Reshaping a nanobody against a bacterial nucleoid-associated protein

The starting design is a nanobody that lays its CDR3 loop along a strand of the target, a bacterial nucleoid-associated protein. Every structure and outcome here is computed, and none has been confirmed by experiment.

Target: MSILDQGKMLLKAKQMQKELKNIEVEAQSGDGSITVVVNGEMHLKELTLDESFLKPENKRQLEKNIQQTISEAMSRAQAITAEKTREIMKGMNLNIPGL

Starting design: QVQLVESGGGLVQAGGSLRLSCAASGRTFSDYVMGWFRQAQGKEREFVATITPGDGTTYYTNSVKGRFTISRDDATNTVYLQMNSLKPEDTAIYYCAARLGLRVRPKGQGRGVDYWGQGTQVTVSS

This is the structural model for those sequences.
């Protein structure tokens, strides 16, 4: 592998990282108490709680909903990342210069 | 045209039962979280029950647990709320709602749109 080939692969990796940052998964808990946003790099970008659920008796329910909703959002983001990575790798294998 | 239409409300004595139906048209909601919310006169709208797509996991506000049962029939695009052991405190306008519980979006796009019905009145007399 040449130094030029290594540079092209690094540029492609950076482009993929930029694309993953621009994909977001918005997920809401089943009861609507929690909304989260996770990006394609698995960063939690947003967590919003419904004020009507902010009561002491809801503590356990909110904790479980937060954990479950984040887990669901991250699982979907991982699936999108895997699919996008396969598309990029397939394109690299099928790309013919000048076509 | 997308519509959620509730039916089955009415006047019932305390201790009685009602079954609400919500017929959806104009699109399929099989991938949506379906739910029921209610608003009593002079109060804010509150969550009552939801049911997830696929596995059909249900959620209830505490005051209705054990008395209300939410269900869905994706073949007919309909969601139900079986209300048993009704109390005067259950008196409200009941709204059907649909929301996409998980959405993929580009960075910077706003939240998705929820769908709401017009509501059906439930009145529980003592």
């Amino acid at each position: 592998m040449s130094i030029l080939d290594q540079g092209k692969m690094l540029l492609k990796a950076k482009q993929m990282q930029k694309e993953l940052k621009n994909i977001e998964v918005e997920a809401q808990s089943g009861d609507g108490s929690i909304t989260v946003v996770v990006n394609g790099e698995m960063h939690l970008k947003e967590l919003t709680l419904d004020e009507s659920f902010l009561k002491p008796e809801n503590k356990r329910q909110l904790e479980k909903n937060i954990q479950q909703t984040i887990s669901e959002a991250m699982s979907r983001a991982q699936a999108i990342t895997a699919e996008k990575t396969r598309e990029i790798m397939k394109g690299m294998n099928l790309n013919i210069p000048g076509l | 045209q997308v519509q959620l239409v509730e039916s089955g409300g009415g006047l019932v004595q305390a201790g009685g039962s009602l079954r609400l139906s919500c017929a959806a048209s104009g699109r399929t909601f099989s991938d949506y979280v379906m739910g029921w919310f209610r608003q009593a006169q002079g109060k804010e709208r509150e969550f009552v029950a939801t049911i997830t797509p696929g596995d059909g996991t249900t959620y209830y506000t505490n005051s209705v647990k054990g008395r209300f049962t939410i269900s869905r029939d994706d073949a007919t695009n309909t969601v139900y709320l079986q209300m048993n052991s009704l109390k005067p405190e259950d008196t409200a306008i009941y709204y059907c709602a649909a929301r996409l519980g998980l959405r993929v979006r580009p960075k910077g796009q706003g939240r998705g749109v929820d769908y709401w019905g017009q509501g059906t009145q439930v009145t529980v007399s003592s």

Numbering is sequential along each chain rather than by an antibody scheme. Binder G101, R103, R105 and K107 pair backbone to backbone with target Q28, E26, E24 and N22, while binder L102 and V104 reach a target helix. Binder F47 in the framework, T50 and Y59 in CDR2, and R99 in CDR3 meet the target loop around G30 and D31.

Each round modifies the best design so far and is compared with it. Substitutions are always in the binder, and all but those at Y59 lie in CDR3.

1. Problem: L102 rests against target V25 and R76, V104 against I80, and K107 against N22 and E24. Is L102Y+V104I+K107F predicted to retain less affinity than the starting design? Solution: Yes, it retains less and has no reliable pose. Added bulk may crowd the helix, though no single substitution can be blamed.

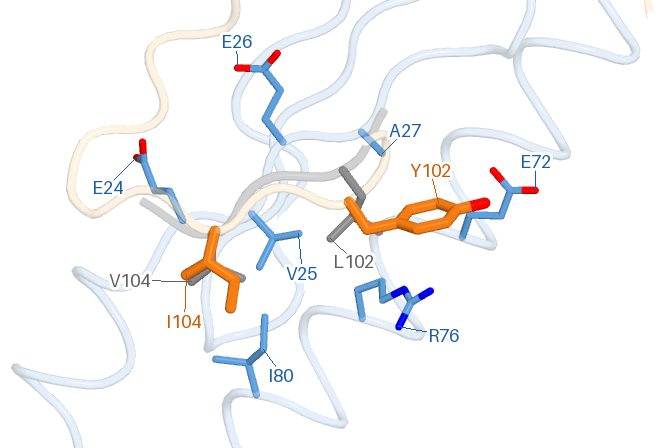
L102Y and V104I near target V25, R76 and I80, with old side chains gray, new ones orange and target residues blue. Only one of the repeated predictions is pictured each time, with dashes for its possible hydrogen bonds; the text goes by what most predictions agree on, which may be fewer bonds.

2. Problem: G101 pairs with target Q28, L102 contacts V25 and R76, and G112 grazes E26. Is it true that G101K+L102I+G112M binds more poorly? Solution: No, it is predicted to bind more strongly and becomes the best design so far. K101 keeps the pairing, touches target S29 and forms a salt bridge with E72. I102 lies against A27, E72 and R76, while M112 still only grazes E26. Charge pairing and altered packing may both help.

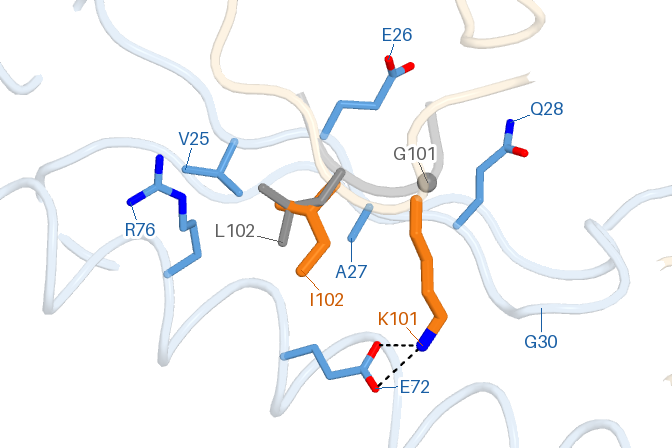
L102I and G101K near target A27, Q28, E72 and R76.

3. Problem: I102 contacts the target helix, R105 forms salt bridges with target E24, E26 and E46, and G110 has no steady partner. Does I102P+R105K+G110T bring stronger binding? Solution: No, predicted binding weakens greatly, and the pose is uncertain. Proline may distort the paired backbone, and lysine may span the acidic patch less well than arginine.

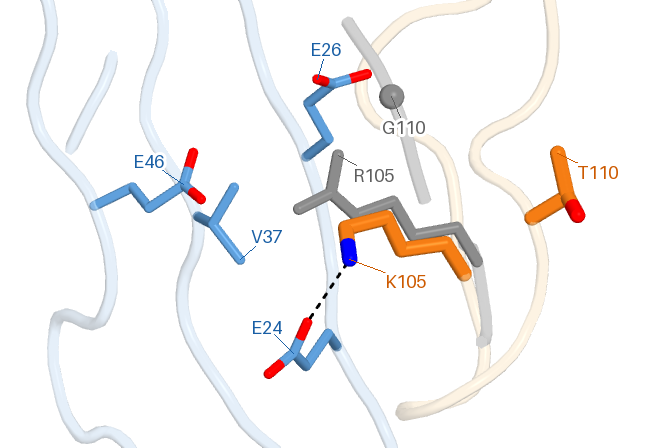
R105K and G110T with target E24, E26, V37 and E46.

4. Problem: K101 pairs its charge with target E72, M112 brushes E26, and V113 makes no lasting contact. Does K101G+M112G+V113P retain less affinity? Solution: Yes, far less is predicted, with no dependable pose. Since both glycines occur in the starting design, the proline is a plausible suspect for disturbing the loop.

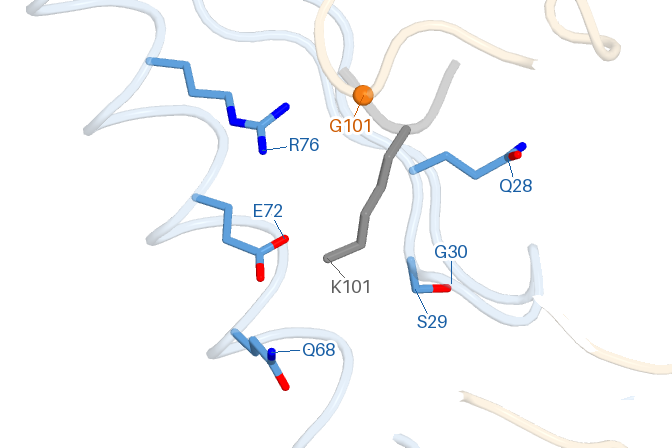
K101G near target Q28, S29 and E72.

5. Problem: K101 touches target Q28, S29 and E72. Is it true that K101G alone binds more poorly? Solution: No, predicted binding is comparable, and K101 stays. Glycine keeps the backbone bond to Q28, while binder I102 trades target E72 for V25. The salt bridge appears dispensable, so its loss alone does not explain round 4.

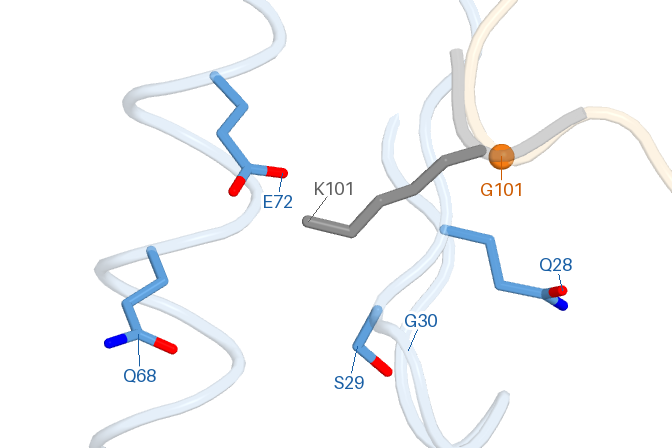
K101G beside target Q28, S29 and E72.

6. Problem: R99 hydrogen-bonds to target Q28 and the backbone of S29 and G30, G108 grazes E24, and G110 lacks a stable contact. Does R99N+G108L+G110L strengthen binding? Solution: No, it is predicted to be far weaker, without a trustworthy pose. Asparagine may fall short of the target loop, and the leucines may restrict CDR3.

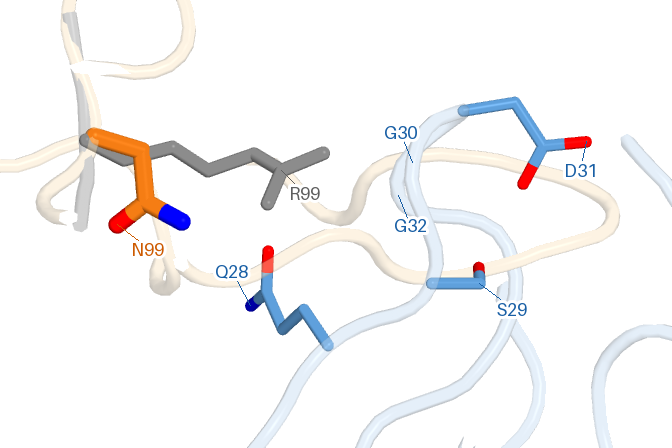
R99N, overlaid on the earlier pose, near target Q28, S29 and G30.

7. Problem: I102 nestles against target A27, E72 and R76. Does I102N retain less affinity? Solution: Yes, the predicted loss is large, and no clear pose emerges. A short polar side chain probably fits poorly against alanine and the hydrocarbon stems of the charged residues.

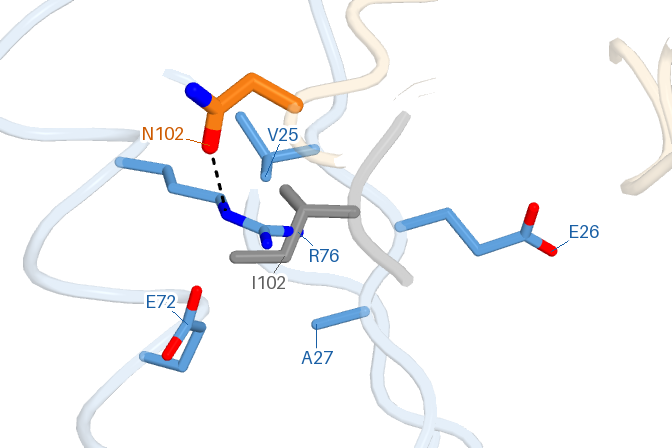
I102N among target A27, E72 and R76.

8. Problem: R111 only skims target E26, T35 and T48. Is it true that R111Y binds more poorly? Solution: No, predicted binding is similar, and R111 stays. Tyrosine lies against E26 and E46 and hydrogen-bonds to E46, but binder R99 loses its bonds to the target loop backbone. Gains and losses may cancel.

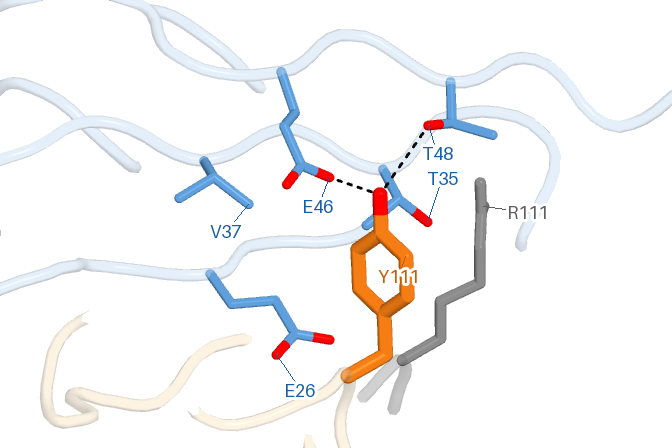
R111Y near target E26, T35 and E46.

9. Problem: Y59 covers target G30 and D31, I102 meets the helix, and G110 has no regular partner. Does Y59I+I102V+G110V yield stronger binding? Solution: No, predicted binding drops sharply, and the placement is unreliable. Smaller side chains at 59 and 102 may leave gaps.

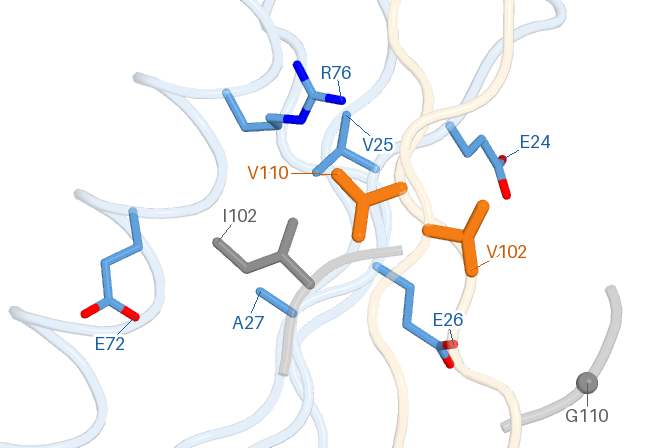
I102V and G110V, overlaid on the earlier pose, with target E24, A27, E72 and R76.

10. Problem: R99 bonds to the target loop, K101 to E72, and R105 to the acidic patch. Does R99H+K101I+R105Y retain less affinity? Solution: Yes, much less is expected, and the pose is unresolved. Removing so much positive charge probably suits this acidic face poorly.

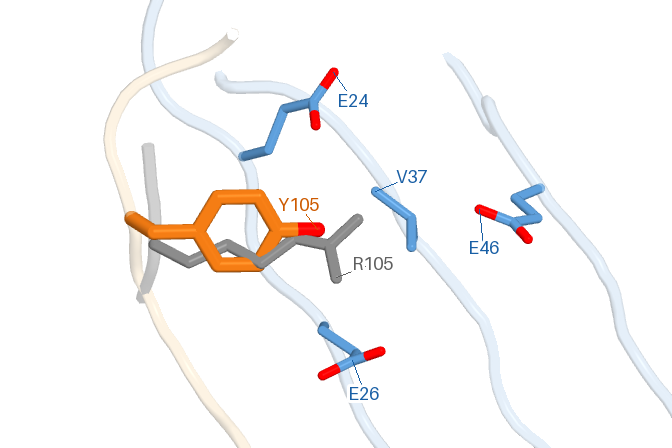
R105Y near target E24, E26 and E46.

11. Problem: G108 makes only slight contact with target E24. Is it true that G108E binds more poorly? Solution: Yes, weaker binding is predicted, with no convincing pose. The contacts do not settle why, but charge repulsion or lost glycine flexibility could be responsible.

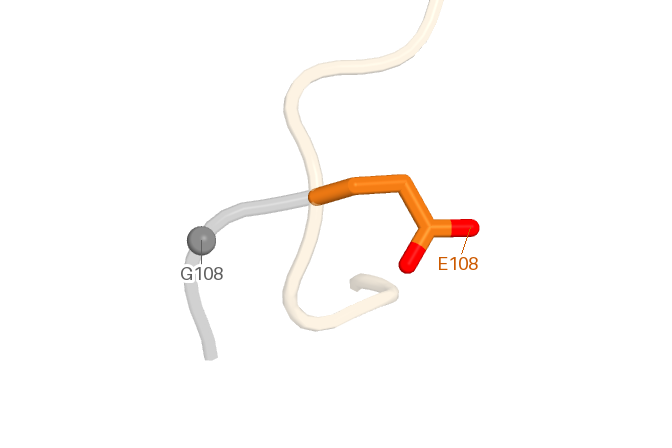
G108E, overlaid on the earlier pose, with no target residue close enough to draw.

12. Problem: K107 pairs with the backbone of target N22 and leans on N22 and E24. Does K107R bring stronger binding? Solution: No, predicted binding is about equal, and K107 stays. Arginine preserves these contacts, probably explaining the tie, though it nears the like charge of target K21.

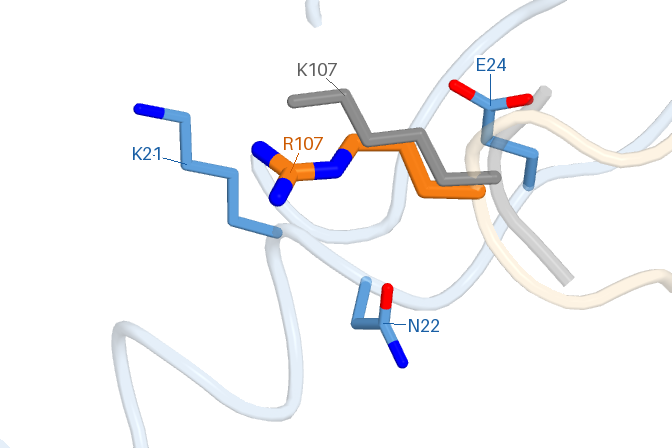
K107R beside target K21, N22 and E24.

13. Problem: I102 sits against target A27, E72 and R76. Does I102Q retain less affinity? Solution: No, it is predicted to retain about the same, and I102 stays. Glutamine still contacts A27 and R76. Its extra methylene may supply packing that asparagine cannot, suggesting that reach and shape matter more than polarity.

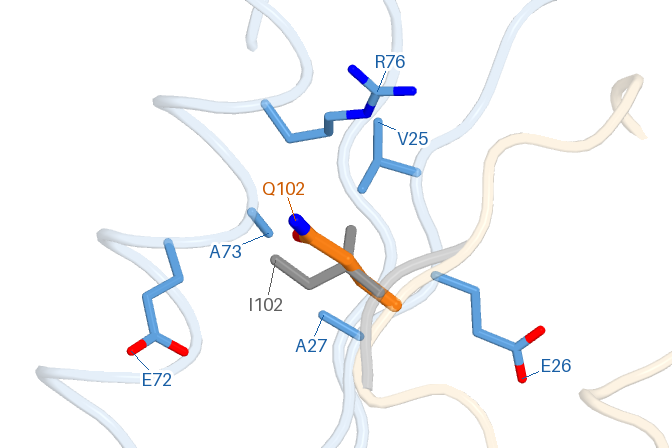
I102Q among target A27, E72 and R76.

14. Problem: Y59 and R99 hold the target loop around G30, and V104 touches I80. Is it true that Y59D+R99Y+V104F binds more poorly? Solution: Yes, far more poorly in the prediction, which finds no firm pose. Aspartate may repel target D31, and the new rings may not fit.

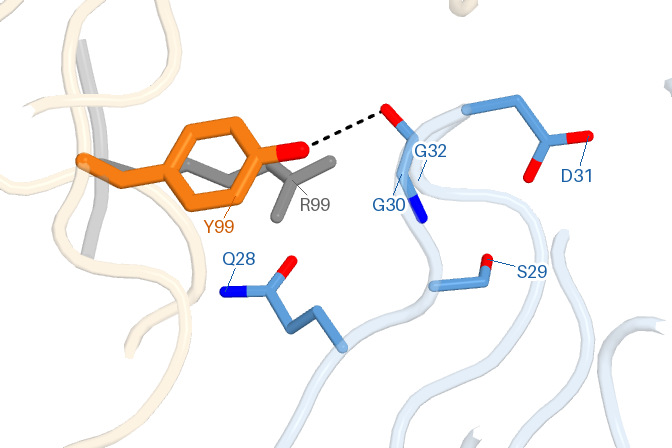
R99Y near target Q28, S29 and G30.

15. Problem: P106 lightly brushes target N22 and E24. Does P106W produce stronger binding? Solution: Yes, the predicted gain is large, making this the best design so far. Tryptophan spreads over target E19, N22 and I23, probably burying surface that proline leaves exposed. Binder K101 gains a hydrogen bond to the Q28 backbone, while R99 loses its bonds to S29 and G30.

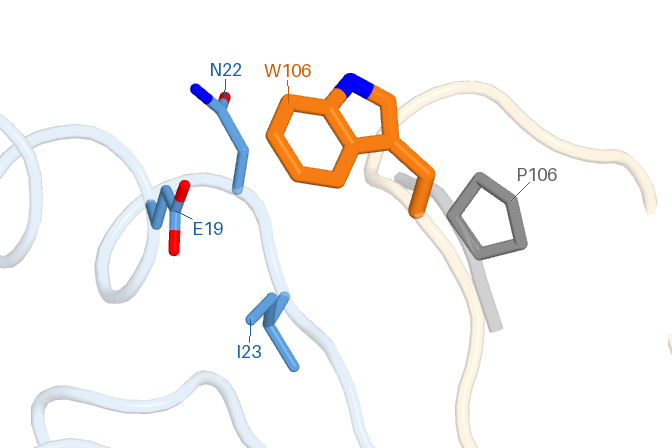
P106W beside target E19, N22 and I23.

16. Problem: R103 forms a backbone bond and a salt bridge with target E26, W106 covers E19, N22 and I23, and D114 has no steady contact. Does R103Y+W106P+D114V retain less affinity? Solution: No, it is predicted to hold more and becomes the best design so far. Y103 keeps the backbone bond, binder R111 takes up a salt bridge with E26, and R99 regains S29 and G30. P106 merely grazes N22, and V114 stays out of steady contact. These shifts do not clearly explain a gain despite losing tryptophan.

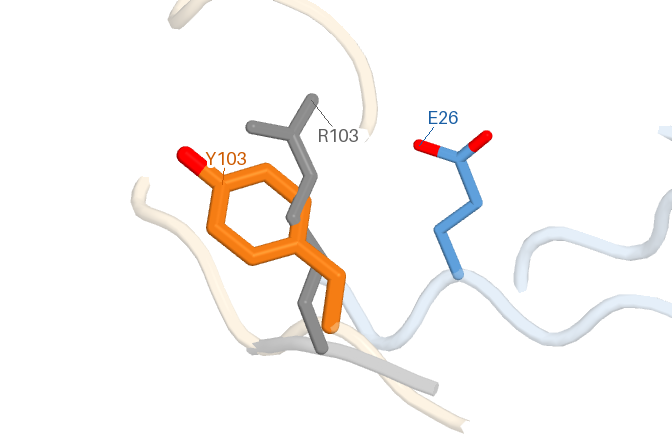
R103Y beside target E26.

17. Problem: Y59 and R99 engage the target loop, and K107 meets N22 and E24. Is it true that Y59D+R99T+K107N binds more poorly? Solution: Yes, predicted binding is far weaker, with no credible pose. Shorter side chains may loosen both ends of the interface.

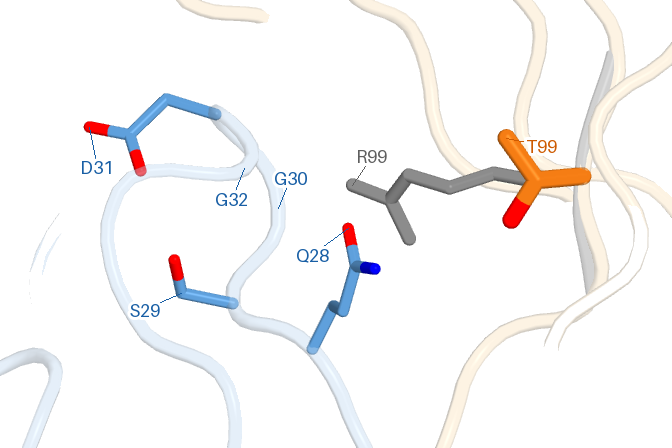
R99T, overlaid on the earlier pose, near target Q28, S29 and G30.

18. Problem: R99 bonds to the target loop, Y103 pairs with E26, and R111 now forms salt bridges with E26 and E46. Does R99S+Y103D+R111Y bring stronger binding? Solution: No, predicted binding falls steeply, and the pose is undetermined. Removing arginines while adding aspartate beside E26 probably spoils the charge match.

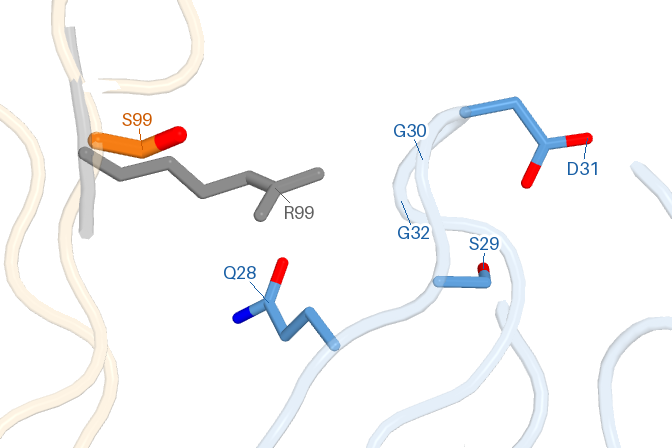
R99S, overlaid on the earlier pose, near target Q28, S29 and G30.

The overall best comes from round 16 and carries G101K+L102I+R103Y+G112M+D114V. It is predicted to bind far better than the start, with a confidently modelled interface in which M112 now contacts target E26 and Q28.

Final design: QVQLVESGGGLVQAGGSLRLSCAASGRTFSDYVMGWFRQAQGKEREFVATITPGDGTTYYTNSVKGRFTISRDDATNTVYLQMNSLKPEDTAIYYCAARLKIYVRPKGQGRMVVYWGQGTQVTVSS

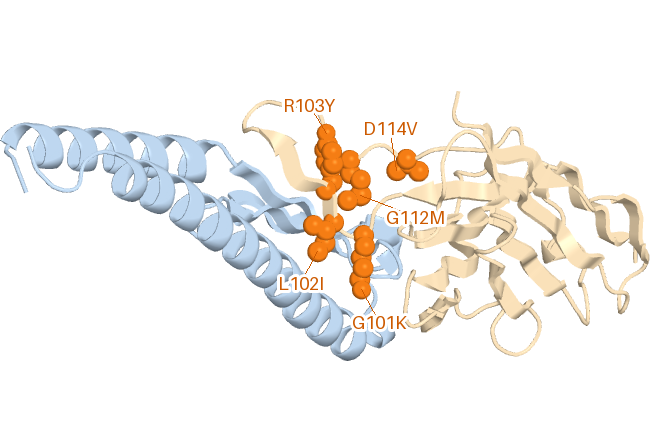
The whole final complex, with the target pale blue, the binder pale orange and side chains that differ from the start as orange spheres.

The predictions favor a CDR3 whose backbone at 101, 103, 105 and 107 pairs with the target's N22 to Q28 stretch. Arginines at binder 105 and 111 suit target E24, E26 and E46, although positive charge at 101 or 103 appears optional. Against the target helix, binder 102 works with isoleucine, leucine or glutamine, alongside valine at 104. Binder F47, T50, Y59 and R99 hold the target loop. Every variant replacing R99 fares far worse, though always with other substitutions present. Tryptophan at 106 helps on its own, but is untested with Y103 and V114.

The predictions disfavor asparagine at 102 and glutamate at 108. Less certainly, because these appear only in combinations, they argue against proline at 102 or 113, replacing G110, and aspartate facing the target's acidic residues.